# Substitutions in an antibody Fv directed at a DUF86 domain-containing protein

The target was a DUF86 domain-containing protein from Cyanophyceae.

Target sequence: MRDSRVYIIHIRDCISRIEAYTAEGKSAFLGDTKTQDAVIRNLETLCESTQRLPEEWKAAHPETDWRRIADFRNFLAHQYLDVDLEIVWNVIENYLPDLKTTVEAIAQEFWNP

Starting Fv, numbered sequentially along each chain: VH: QVQLVQSGAEVKKPGSSVKVSCKASGGTLYFDATSWVRQAPGQGLEWMGWINLLFDMTNYAQKFQGRVIITADESSNTAYMELNSLKSEDTAVYYCAKTGPLKTPDGRYSYSGALHIWGQGTMVTVSS VL: DIVLTQTPLSLPVSLGDQASISCRSSQSLVDRRGKNRLHWYLQKPGQSPKLLIYKASNRVSGVPDRFSGSGSGTDFTLKISRVEAEDLGVYFCSQTLTGLRTTFGAGTKLELK

Modelled complex:
Amino acid sequence: MRDSRVYIIHIRDCISRIEAYTAEGKSAFLGDTKTQDAVIRNLETLCESTQRLPEEWKAAHPETDWRRIADFRNFLAHQYLDVDLEIVWNVIENYLPDLKTTVEAIAQEFWNP
Amino acid sequence: QVQLVQSGAEVKKPGSSVKVSCKASGGTLYFDATSWVRQAPGQGLEWMGWINLLFDMTNYAQKFQGRVIITADESSNTAYMELNSLKSEDTAVYYCAKTGPLKTPDGRYSYSGALHIWGQGTMVTVSS
Amino acid sequence: DIVLTQTPLSLPVSLGDQASISCRSSQSLVDRRGKNRLHWYLQKPGQSPKLLIYKASNRVSGVPDRFSGSGSGTDFTLKISRVEAEDLGVYFCSQTLTGLRTTFGAGTKLELK
Repeated sequence: MRDSRVYIIHIRDCISRIEAYTAEGKSAFLGDTKTQDAVIRNLETLCESTQRLPEEWKAAHPETDWRRIADFRNFLAHQYLDVDLEIVWNVIENYLPDLKTTVEAIAQEFWNP
Repeated sequence: QVQLVQSGAEVKKPGSSVKVSCKASGGTLYFDATSWVRQAPGQGLEWMGWINLLFDMTNYAQKFQGRVIITADESSNTAYMELNSLKSEDTAVYYCAKTGPLKTPDGRYSYSGALHIWGQGTMVTVSS
Repeated sequence: DIVLTQTPLSLPVSLGDQASISCRSSQSLVDRRGKNRLHWYLQKPGQSPKLLIYKASNRVSGVPDRFSGSGSGTDFTLKISRVEAEDLGVYFCSQTLTGLRTTFGAGTKLELK
């Protein structure tokens, strides 16, 4: 069995990359296809990694809608080439900060560095 | 075979509101956006906005911002469009329509954003 | 706002004629993947619009092969090789360049001479 802390590291890295790629704001994001592709890929990878987290860790944080994150991953996998960029930006702006908070809490609770 | 069935025609007075329903069968409204489009008599098509339940997100055309409210209920598989402060120029047929996968000749699916499935339309007449 | 200009607005034909309808966009409709986000609909009298062509040239399943779409960037054409009675009605182009936000052309009425 893999050490589940690897998935926390992957999730943190994805979040950091998304934050860096979108630091110049919505208008810049909407105007740069390389940034768009990079963000979408990191969102899909991020959502996939959360599905690999132990159920005990996720159960400790019911404030995060883990079912919705799995649905996001499936949506992105099906619509990668055609995804609405307003939807992508909405996820970055309104869902990512709360997930970041939860992931950091999980790291402190279940990962003893 | 997703089908969209809309509520019946309505006659309204200026200043009032209308709420049109759009019930889906043969598929869920949860994953793919549902749009509302209207057509005044003898005129073209005008997109009003969309809702996507998965992302808990609505998006409105600027012309209707502040007057239109688009909602949906996953459990009843029904979308709604409410238009407030009605004027005579709001007399139109109102359609719900949804995006979704389009089967390509090679057996794959494409998501284009195009409106593949349409309800039958709901006539709303605003008269004094 | 993206403006779509259709020409002609009225196209009288005889059955069996070839018909050609133009849609011009105020800006390029090429998306981040190089696809033209331009679509064609037919609305027959008393009916809801029906999608015929998506992404400029792709026929929806069940649409006869006498319908073909072409063009790229700002200029698009819908052709009907042999007009049949069931093809009469109003044709609309539409665009979804940035996702699901849509604009429509004013329509072209295909009608008998």

All structures were computed models, and all binding outcomes were predictions rather than measurements.

## Heavy-chain F55D

With F55D in place, the binder was predicted to fall far short of its parent, the starting design. Heavy-chain Phe55, in CDR-H2, had rested against target Phe72, Phe75, Ile87 and Val91, with its backbone hydrogen-bonded to target Tyr95. The variant could not be placed reliably, probably because this hydrophobic patch offers nothing to compensate a buried carboxylate. The substitution was dropped.

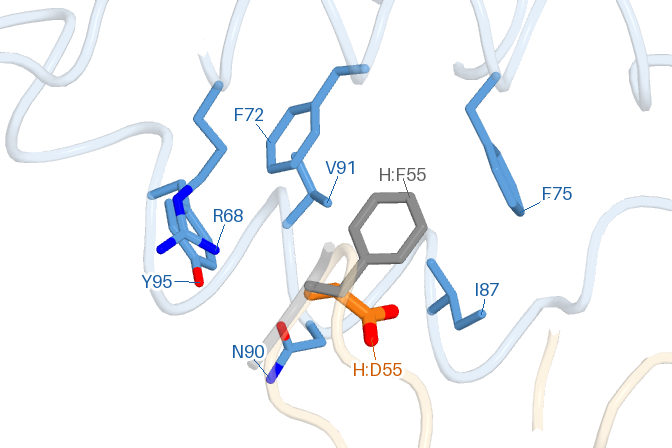
Heavy-chain F55D overlaid on the parent's pose near target Phe72, Phe75, Ile87 and Val91, with the old side chain gray, the new one orange and target residues blue. Dashes in these pictures mark polar contacts in a single prediction; a bond that most other predictions lack is treated as absent in the text.

## Heavy-chain F55Y + D56S

In silico, the affinity of F55Y + D56S declined sharply, and the parent was kept. No dependable binding geometry emerged. Tyrosine would bring a hydroxyl into the hydrophobic patch, whereas heavy-chain Asp56 had only grazed target Arg68 and Tyr95. F55Y was therefore the likelier cause, although the trial did not separate the two.

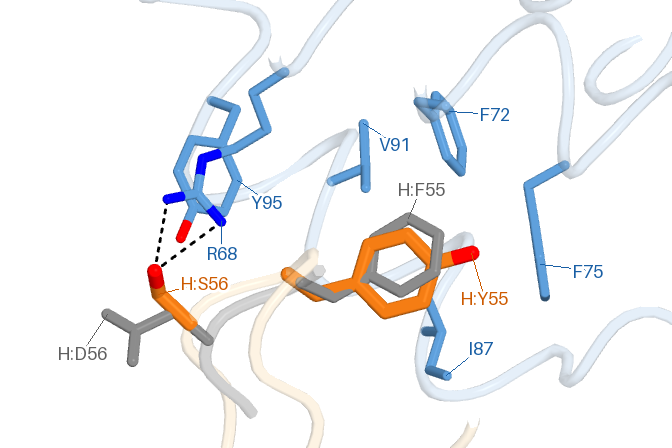
Heavy-chain F55Y + D56S with target Arg68, Phe72, Phe75 and Tyr95.

## Heavy-chain F31Y + light-chain R33N

The computed verdict on F31Y + R33N was that it stabilized binding. In CDR-H1, heavy-chain Phe31 had leaned on target Asp71, and Tyr31 now hydrogen-bonded to it. In CDR-L1, light-chain Asn33 preserved the arginine's packing against target Leu81 and added a hydrogen bond to that residue's backbone. Light-chain Arg37 also gained a bond to the backbone of target Asp82, while light-chain Arg32 left target Thr33. Either substitution could have helped through its new polar contact, and both were carried forward.

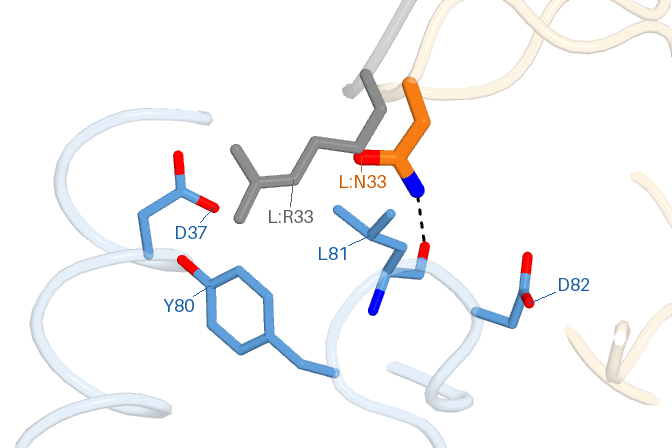
Light-chain R33N with target Tyr80, Leu81 and Asp82.

## Heavy-chain D56N + light-chain R32K

For D56N + R32K, predicted binding was lower, and neither was retained. Heavy-chain Asn56 stayed at the fringe of target Arg68 and Tyr95. Light-chain Lys32, like the arginine, formed a salt bridge with target Asp37 and lay against target Leu85. These unchanged contacts did not explain the decline.

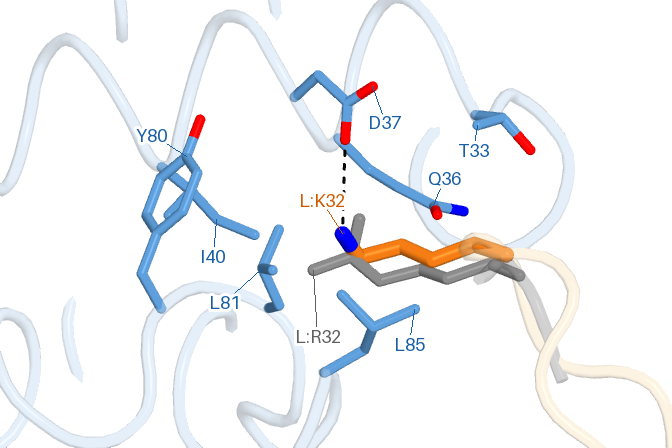
Light-chain R32K with target Gln36, Asp37 and Leu85.

## Heavy-chain F55W + light-chain L100Y

The main finding for F55W + L100Y was a weaker modelled interaction. Heavy-chain Trp55 reached target Arg68 but gave up target Phe75 and the backbone bond to target Tyr95. Light-chain Tyr100, in CDR-L3, kept its backbone bond to target Asp84 and added packing against target Asp84 and Ile87. Elsewhere, the hydrogen bond from heavy-chain Tyr31 to target Asp71 disappeared. The larger rings may have shifted the fit, and the parent stood.

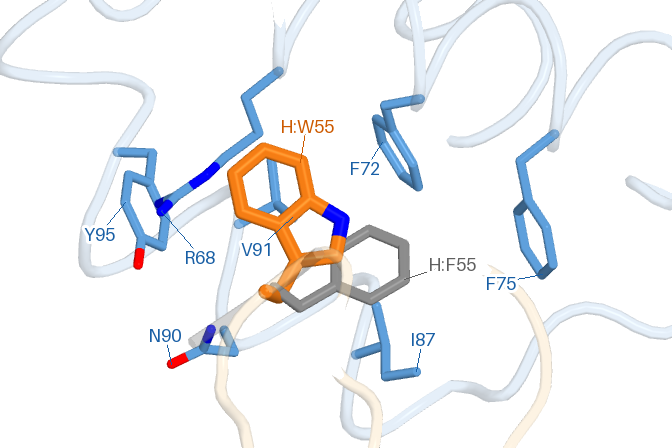
Heavy-chain F55W with target Arg68, Phe72, Phe75 and Tyr95.

## Heavy-chain Y111F

With Y111F in place, the modelled binder underperformed the parent and was set aside. Heavy-chain Phe111, in CDR-H3, still lay against target His78, Gln79 and Asp82, but its backbone no longer hydrogen-bonded to Asp82. The missing hydroxyl may have mattered indirectly, by helping to position the loop on this polar surface.

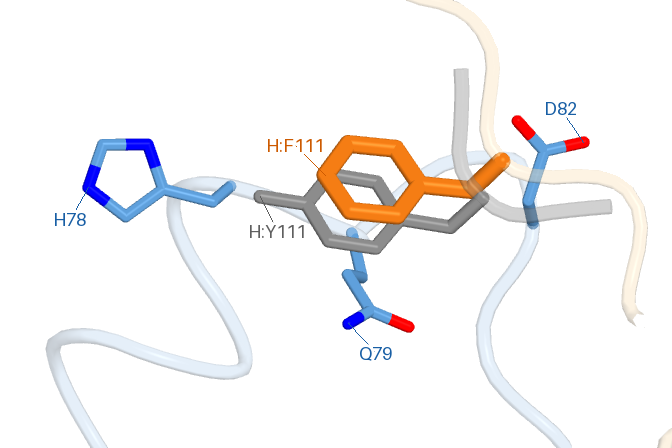
Heavy-chain Y111F with target His78, Gln79 and Asp82.

## Heavy-chain Y111H + light-chain R37I

In silico, the affinity of Y111H + R37I was on par with that of the parent, which was kept. Heavy-chain His111 lost contact with target His78 but preserved the backbone bond to target Asp82 and hydrogen-bonded to target Gln79. Light-chain Ile37 made no lasting contact, forfeiting the arginine's salt bridge and hydrogen bond with target Asp82. A gain at one site may have offset a loss at the other.

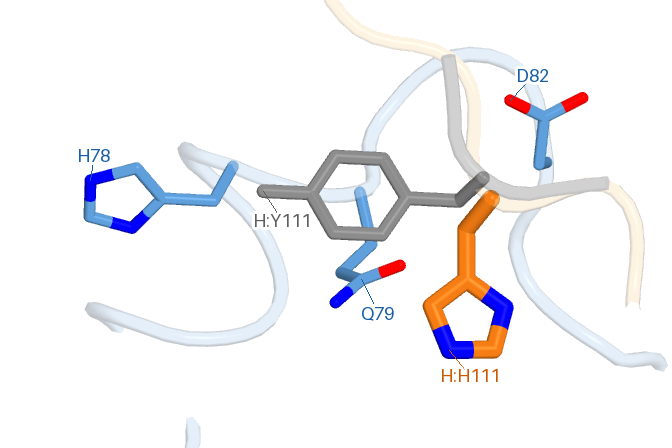
Heavy-chain Y111H with target His78, Gln79 and Asp82.

## Heavy-chain L54T

L54T was computed to destabilize binding and was not adopted. Heavy-chain Leu54 had touched target Asp71, Phe72 and Phe75. Threonine kept the Asp71 contact and the backbone bond to target Arg68 but reached neither ring, and heavy-chain Tyr31 lost its hydrogen bond. The shorter, more polar side chain probably covered the aromatic patch less well.

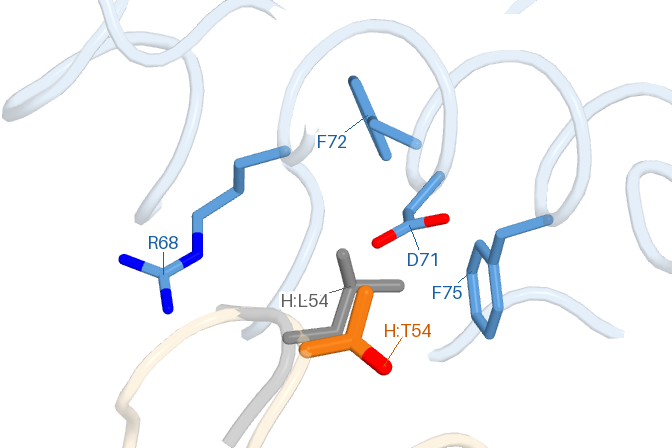
Heavy-chain L54T with target Arg68, Asp71, Phe72 and Phe75.

## Heavy-chain F55Y + light-chain R32V

For F55Y + R32V, predicted binding was far lower, leaving the parent unchanged. The modelled complex was too uncertain to assign contacts. Valine could not replace the salt bridge from light-chain Arg32 to target Asp37, and tyrosine would again put a hydroxyl among nonpolar target residues. Both variants containing F55Y had fared very poorly, although neither isolated it.

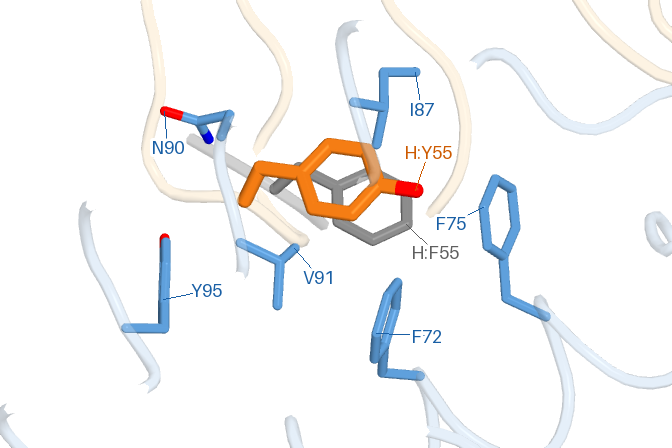
Heavy-chain F55Y with target Phe72, Phe75, Ile87 and Val91.

## Heavy-chain D56Q + light-chain T98Y

The key result for D56Q + T98Y was a weakened predicted interaction. Both positions had been marginal to the interface. Heavy-chain Gln56 now rested on target Arg68, and light-chain Tyr98 formed a backbone-to-backbone hydrogen bond with target Leu85. However, heavy-chain Leu53 lost its backbone bond to target Arg68, and light-chain Arg32 lost its salt bridge to target Asp37. These losses plausibly outweighed the gains, and the pair was dropped.

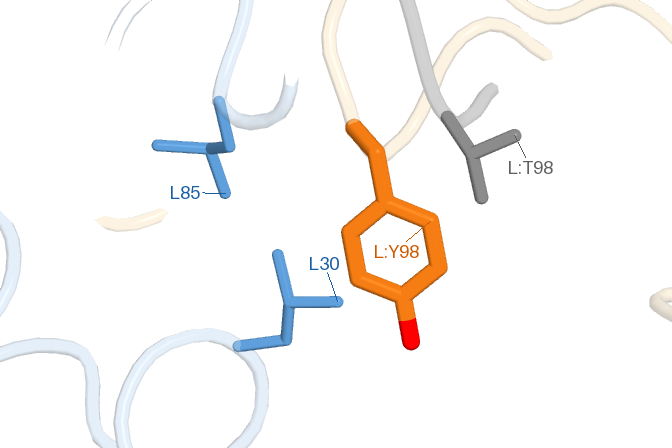
Light-chain T98Y with target Leu30 and Leu85.

## Light-chain R32F

With R32F in place, the binder was expected to trail the parent, so arginine stayed. Light-chain Phe32 kept contact with target Leu85 and added target Thr33, Ile40 and Val83, but could not pair with target Asp37. This single substitution suggested that the salt bridge was worth more here than broader nonpolar packing.

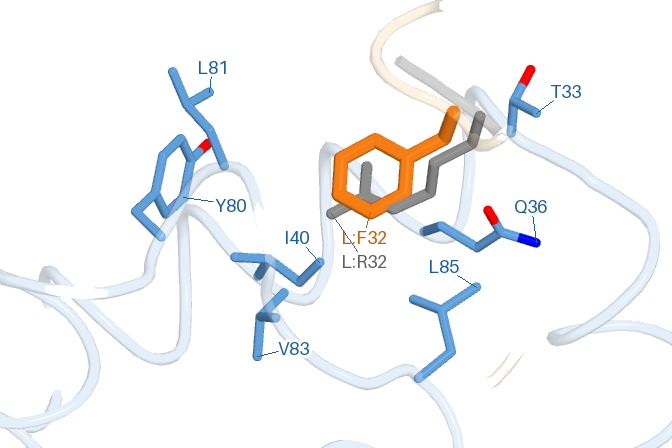
Light-chain R32F with target Thr33, Ile40, Val83 and Leu85.

## Heavy-chain F55L + Y111N

In silico, the affinity of F55L + Y111N improved over that of the parent. Heavy-chain Leu55 no longer reached target Val91 but retained target Phe72, Phe75 and Ile87 and the backbone bond to target Tyr95. Heavy-chain Asn111 packed only against target Gln79, yet kept the backbone bond to target Asp82 that Phe111 had lost. Heavy-chain Ser110 gained a hydrogen bond to the same aspartate, and light-chain Gly99 took over a backbone bond to target Asp84 from light-chain Leu100.

Neither site appeared to need a ring, provided the first stayed nonpolar and the second kept a polar group. The benefit could not be assigned to either substitution, and both were carried forward.

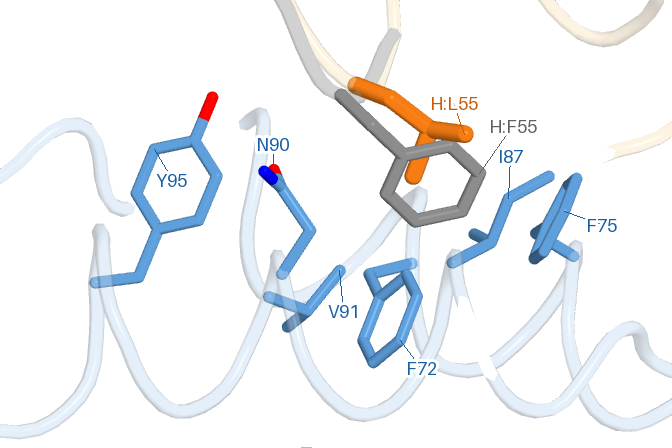
Heavy-chain F55L with target Phe72, Phe75, Ile87 and Tyr95.

## Heavy-chain N52L

The computed verdict on N52L was that it stabilized binding, and this variant became the parent. Heavy-chain Asn52 had scarcely reached target Phe75, whereas leucine settled against both target Phe75 and Ile87. Heavy-chain Tyr31 also met target Phe75, and heavy-chain Leu55 exchanged target Ile87 for Val91 and Tyr95. Fuller coverage of the hydrophobic patch probably outweighed a lost hydrogen bond between heavy-chain Asp32 and target Gln79.

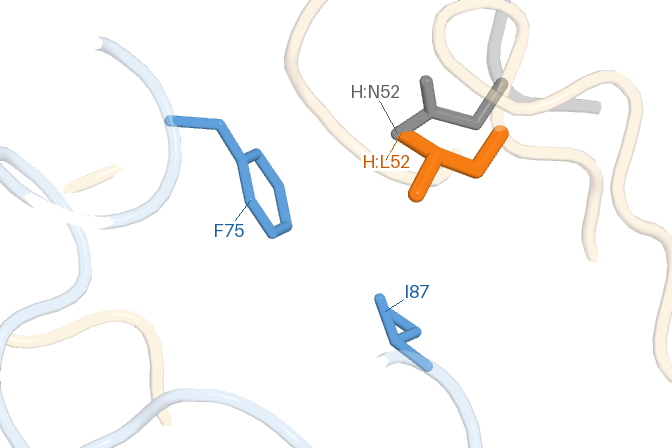
Heavy-chain N52L with target Phe75 and Ile87.

## Heavy-chain L54D

For L54D, predicted binding was much lower, and leucine was retained. Heavy-chain Asp54 lost the packing against target Phe72 and Phe75 and the backbone bond to target Arg68, and it placed a negative charge beside target Asp71. Heavy-chain Tyr30 and Tyr31 also lost contacts with that aspartate. Charge repulsion on top of lost packing would explain why this cost more than threonine had.

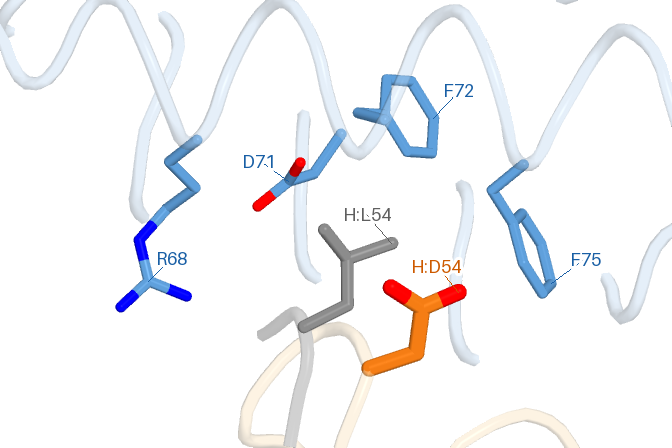
Heavy-chain L54D with target Arg68, Asp71, Phe72 and Phe75.

## Heavy-chain Y31F + R108S

The main finding for Y31F + R108S was an essentially unchanged modelled interaction, so the parent stood. Heavy-chain Phe31 still touched target Asp71 but lost the hydrogen bond to it and the contact with target Phe75. Heavy-chain position 108 made no persistent contact as either residue. The Tyr31 hydroxyl thus seemed dispensable in this background, unless R108S masked its loss.

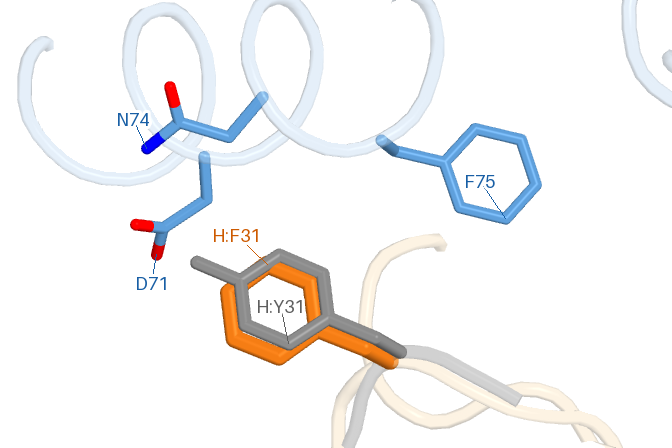
Heavy-chain Y31F with target Asp71, Asn74 and Phe75.

## Light-chain L100F

With L100F in place, the binder was predicted to underperform the parent and was not kept. Light-chain Phe100 preserved leucine's contacts with target Asp84 and added target Ile87, but neighbouring light-chain Gly99 lost its backbone bond to Asp84. An aromatic ring here may have disturbed the fit, consistent with the earlier variant containing L100Y.

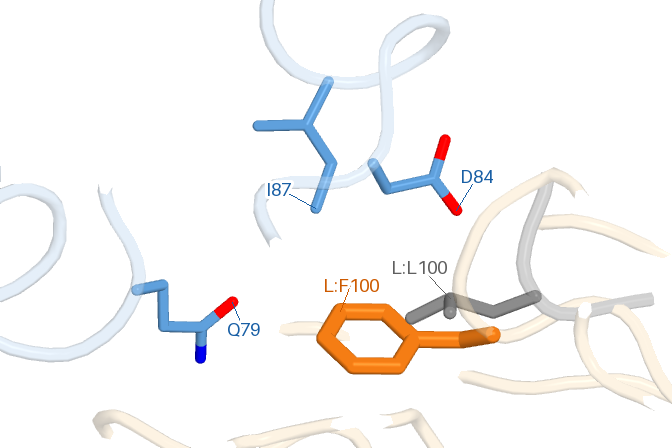
Light-chain L100F with target Gln79, Asp84 and Ile87.

## Heavy-chain S110K + light-chain R32A

In silico, the affinity of S110K + R32A declined steeply, and the pair was discarded. Heavy-chain Lys110 lost serine's hydrogen bond to target Asp82. Light-chain Ala32 lost the salt bridge to target Asp37 and only brushed target Gln36 and Leu85. Heavy-chain Trp50, Leu52 and Leu55 also shed hydrophobic contacts. Removing the polar anchors may have loosened the wider interface, although each substitution's share was unresolved.

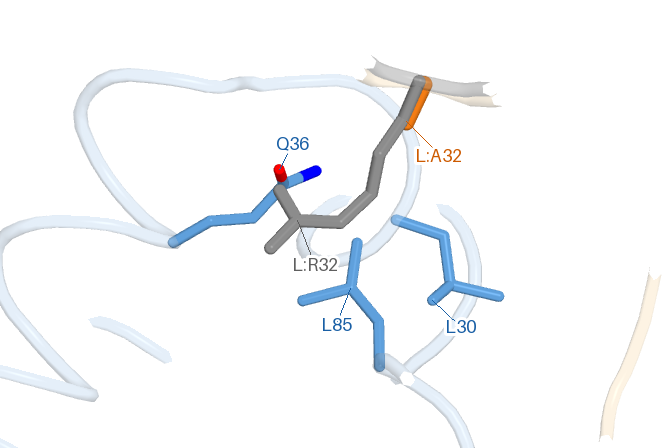
Light-chain R32A, with the parent overlaid on the variant's pose, near target Leu30, Gln36 and Leu85.

## Heavy-chain F31Y + N52L + F55L + Y111N + light-chain R33N

The best design overall carried these substitutions and was predicted to bind far better than the starting Fv, with a confidently modelled interface.

Final sequence: VH: QVQLVQSGAEVKKPGSSVKVSCKASGGTLYYDATSWVRQAPGQGLEWMGWILLLLDMTNYAQKFQGRVIITADESSNTAYMELNSLKSEDTAVYYCAKTGPLKTPDGRYSNSGALHIWGQGTMVTVSS VL: DIVLTQTPLSLPVSLGDQASISCRSSQSLVDRNGKNRLHWYLQKPGQSPKLLIYKASNRVSGVPDRFSGSGSGTDFTLKISRVEAEDLGVYFCSQTLTGLRTTFGAGTKLELK

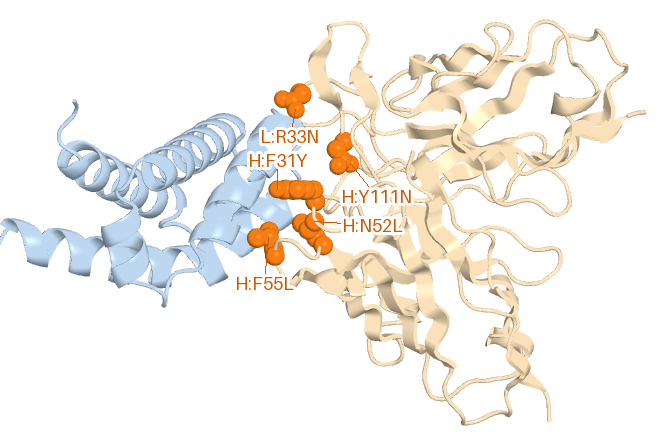
The whole final complex, with the target pale blue, the binder pale orange and side chains that differ from the start as orange spheres.

The predictions favored a nonpolar CDR-H2 over target Phe72, Phe75, Ile87 and Val91, with leucines at heavy-chain positions 52, 54 and 55, flanked by heavy-chain Trp50 and Met57. Around this core they favored polar partners for the target's acidic residues, most clearly light-chain Arg32 for target Asp37. The target loop at Leu81 and Asp82 was held by light-chain Asn33, Arg37 and Lys55, heavy-chain Ser110 and a polar residue at heavy-chain position 111. Heavy-chain Tyr30 and Tyr31 bonded to target Asp71, although the latter bond appeared optional, and the backbone of light-chain Gly99 and Leu100 engaged target Asp84.

The predictions disfavored aspartate at heavy-chain position 54 or 55, threonine at heavy-chain position 54, and phenylalanine at heavy-chain position 111 or light-chain positions 32 and 100. Paired substitutions also argued, less directly, against tyrosine or tryptophan at heavy-chain position 55 and against the other replacements tried for light-chain Arg32. Extra packing was favored on the hydrophobic patch, but not where a bulky ring came at the cost of an existing salt bridge or backbone hydrogen bond.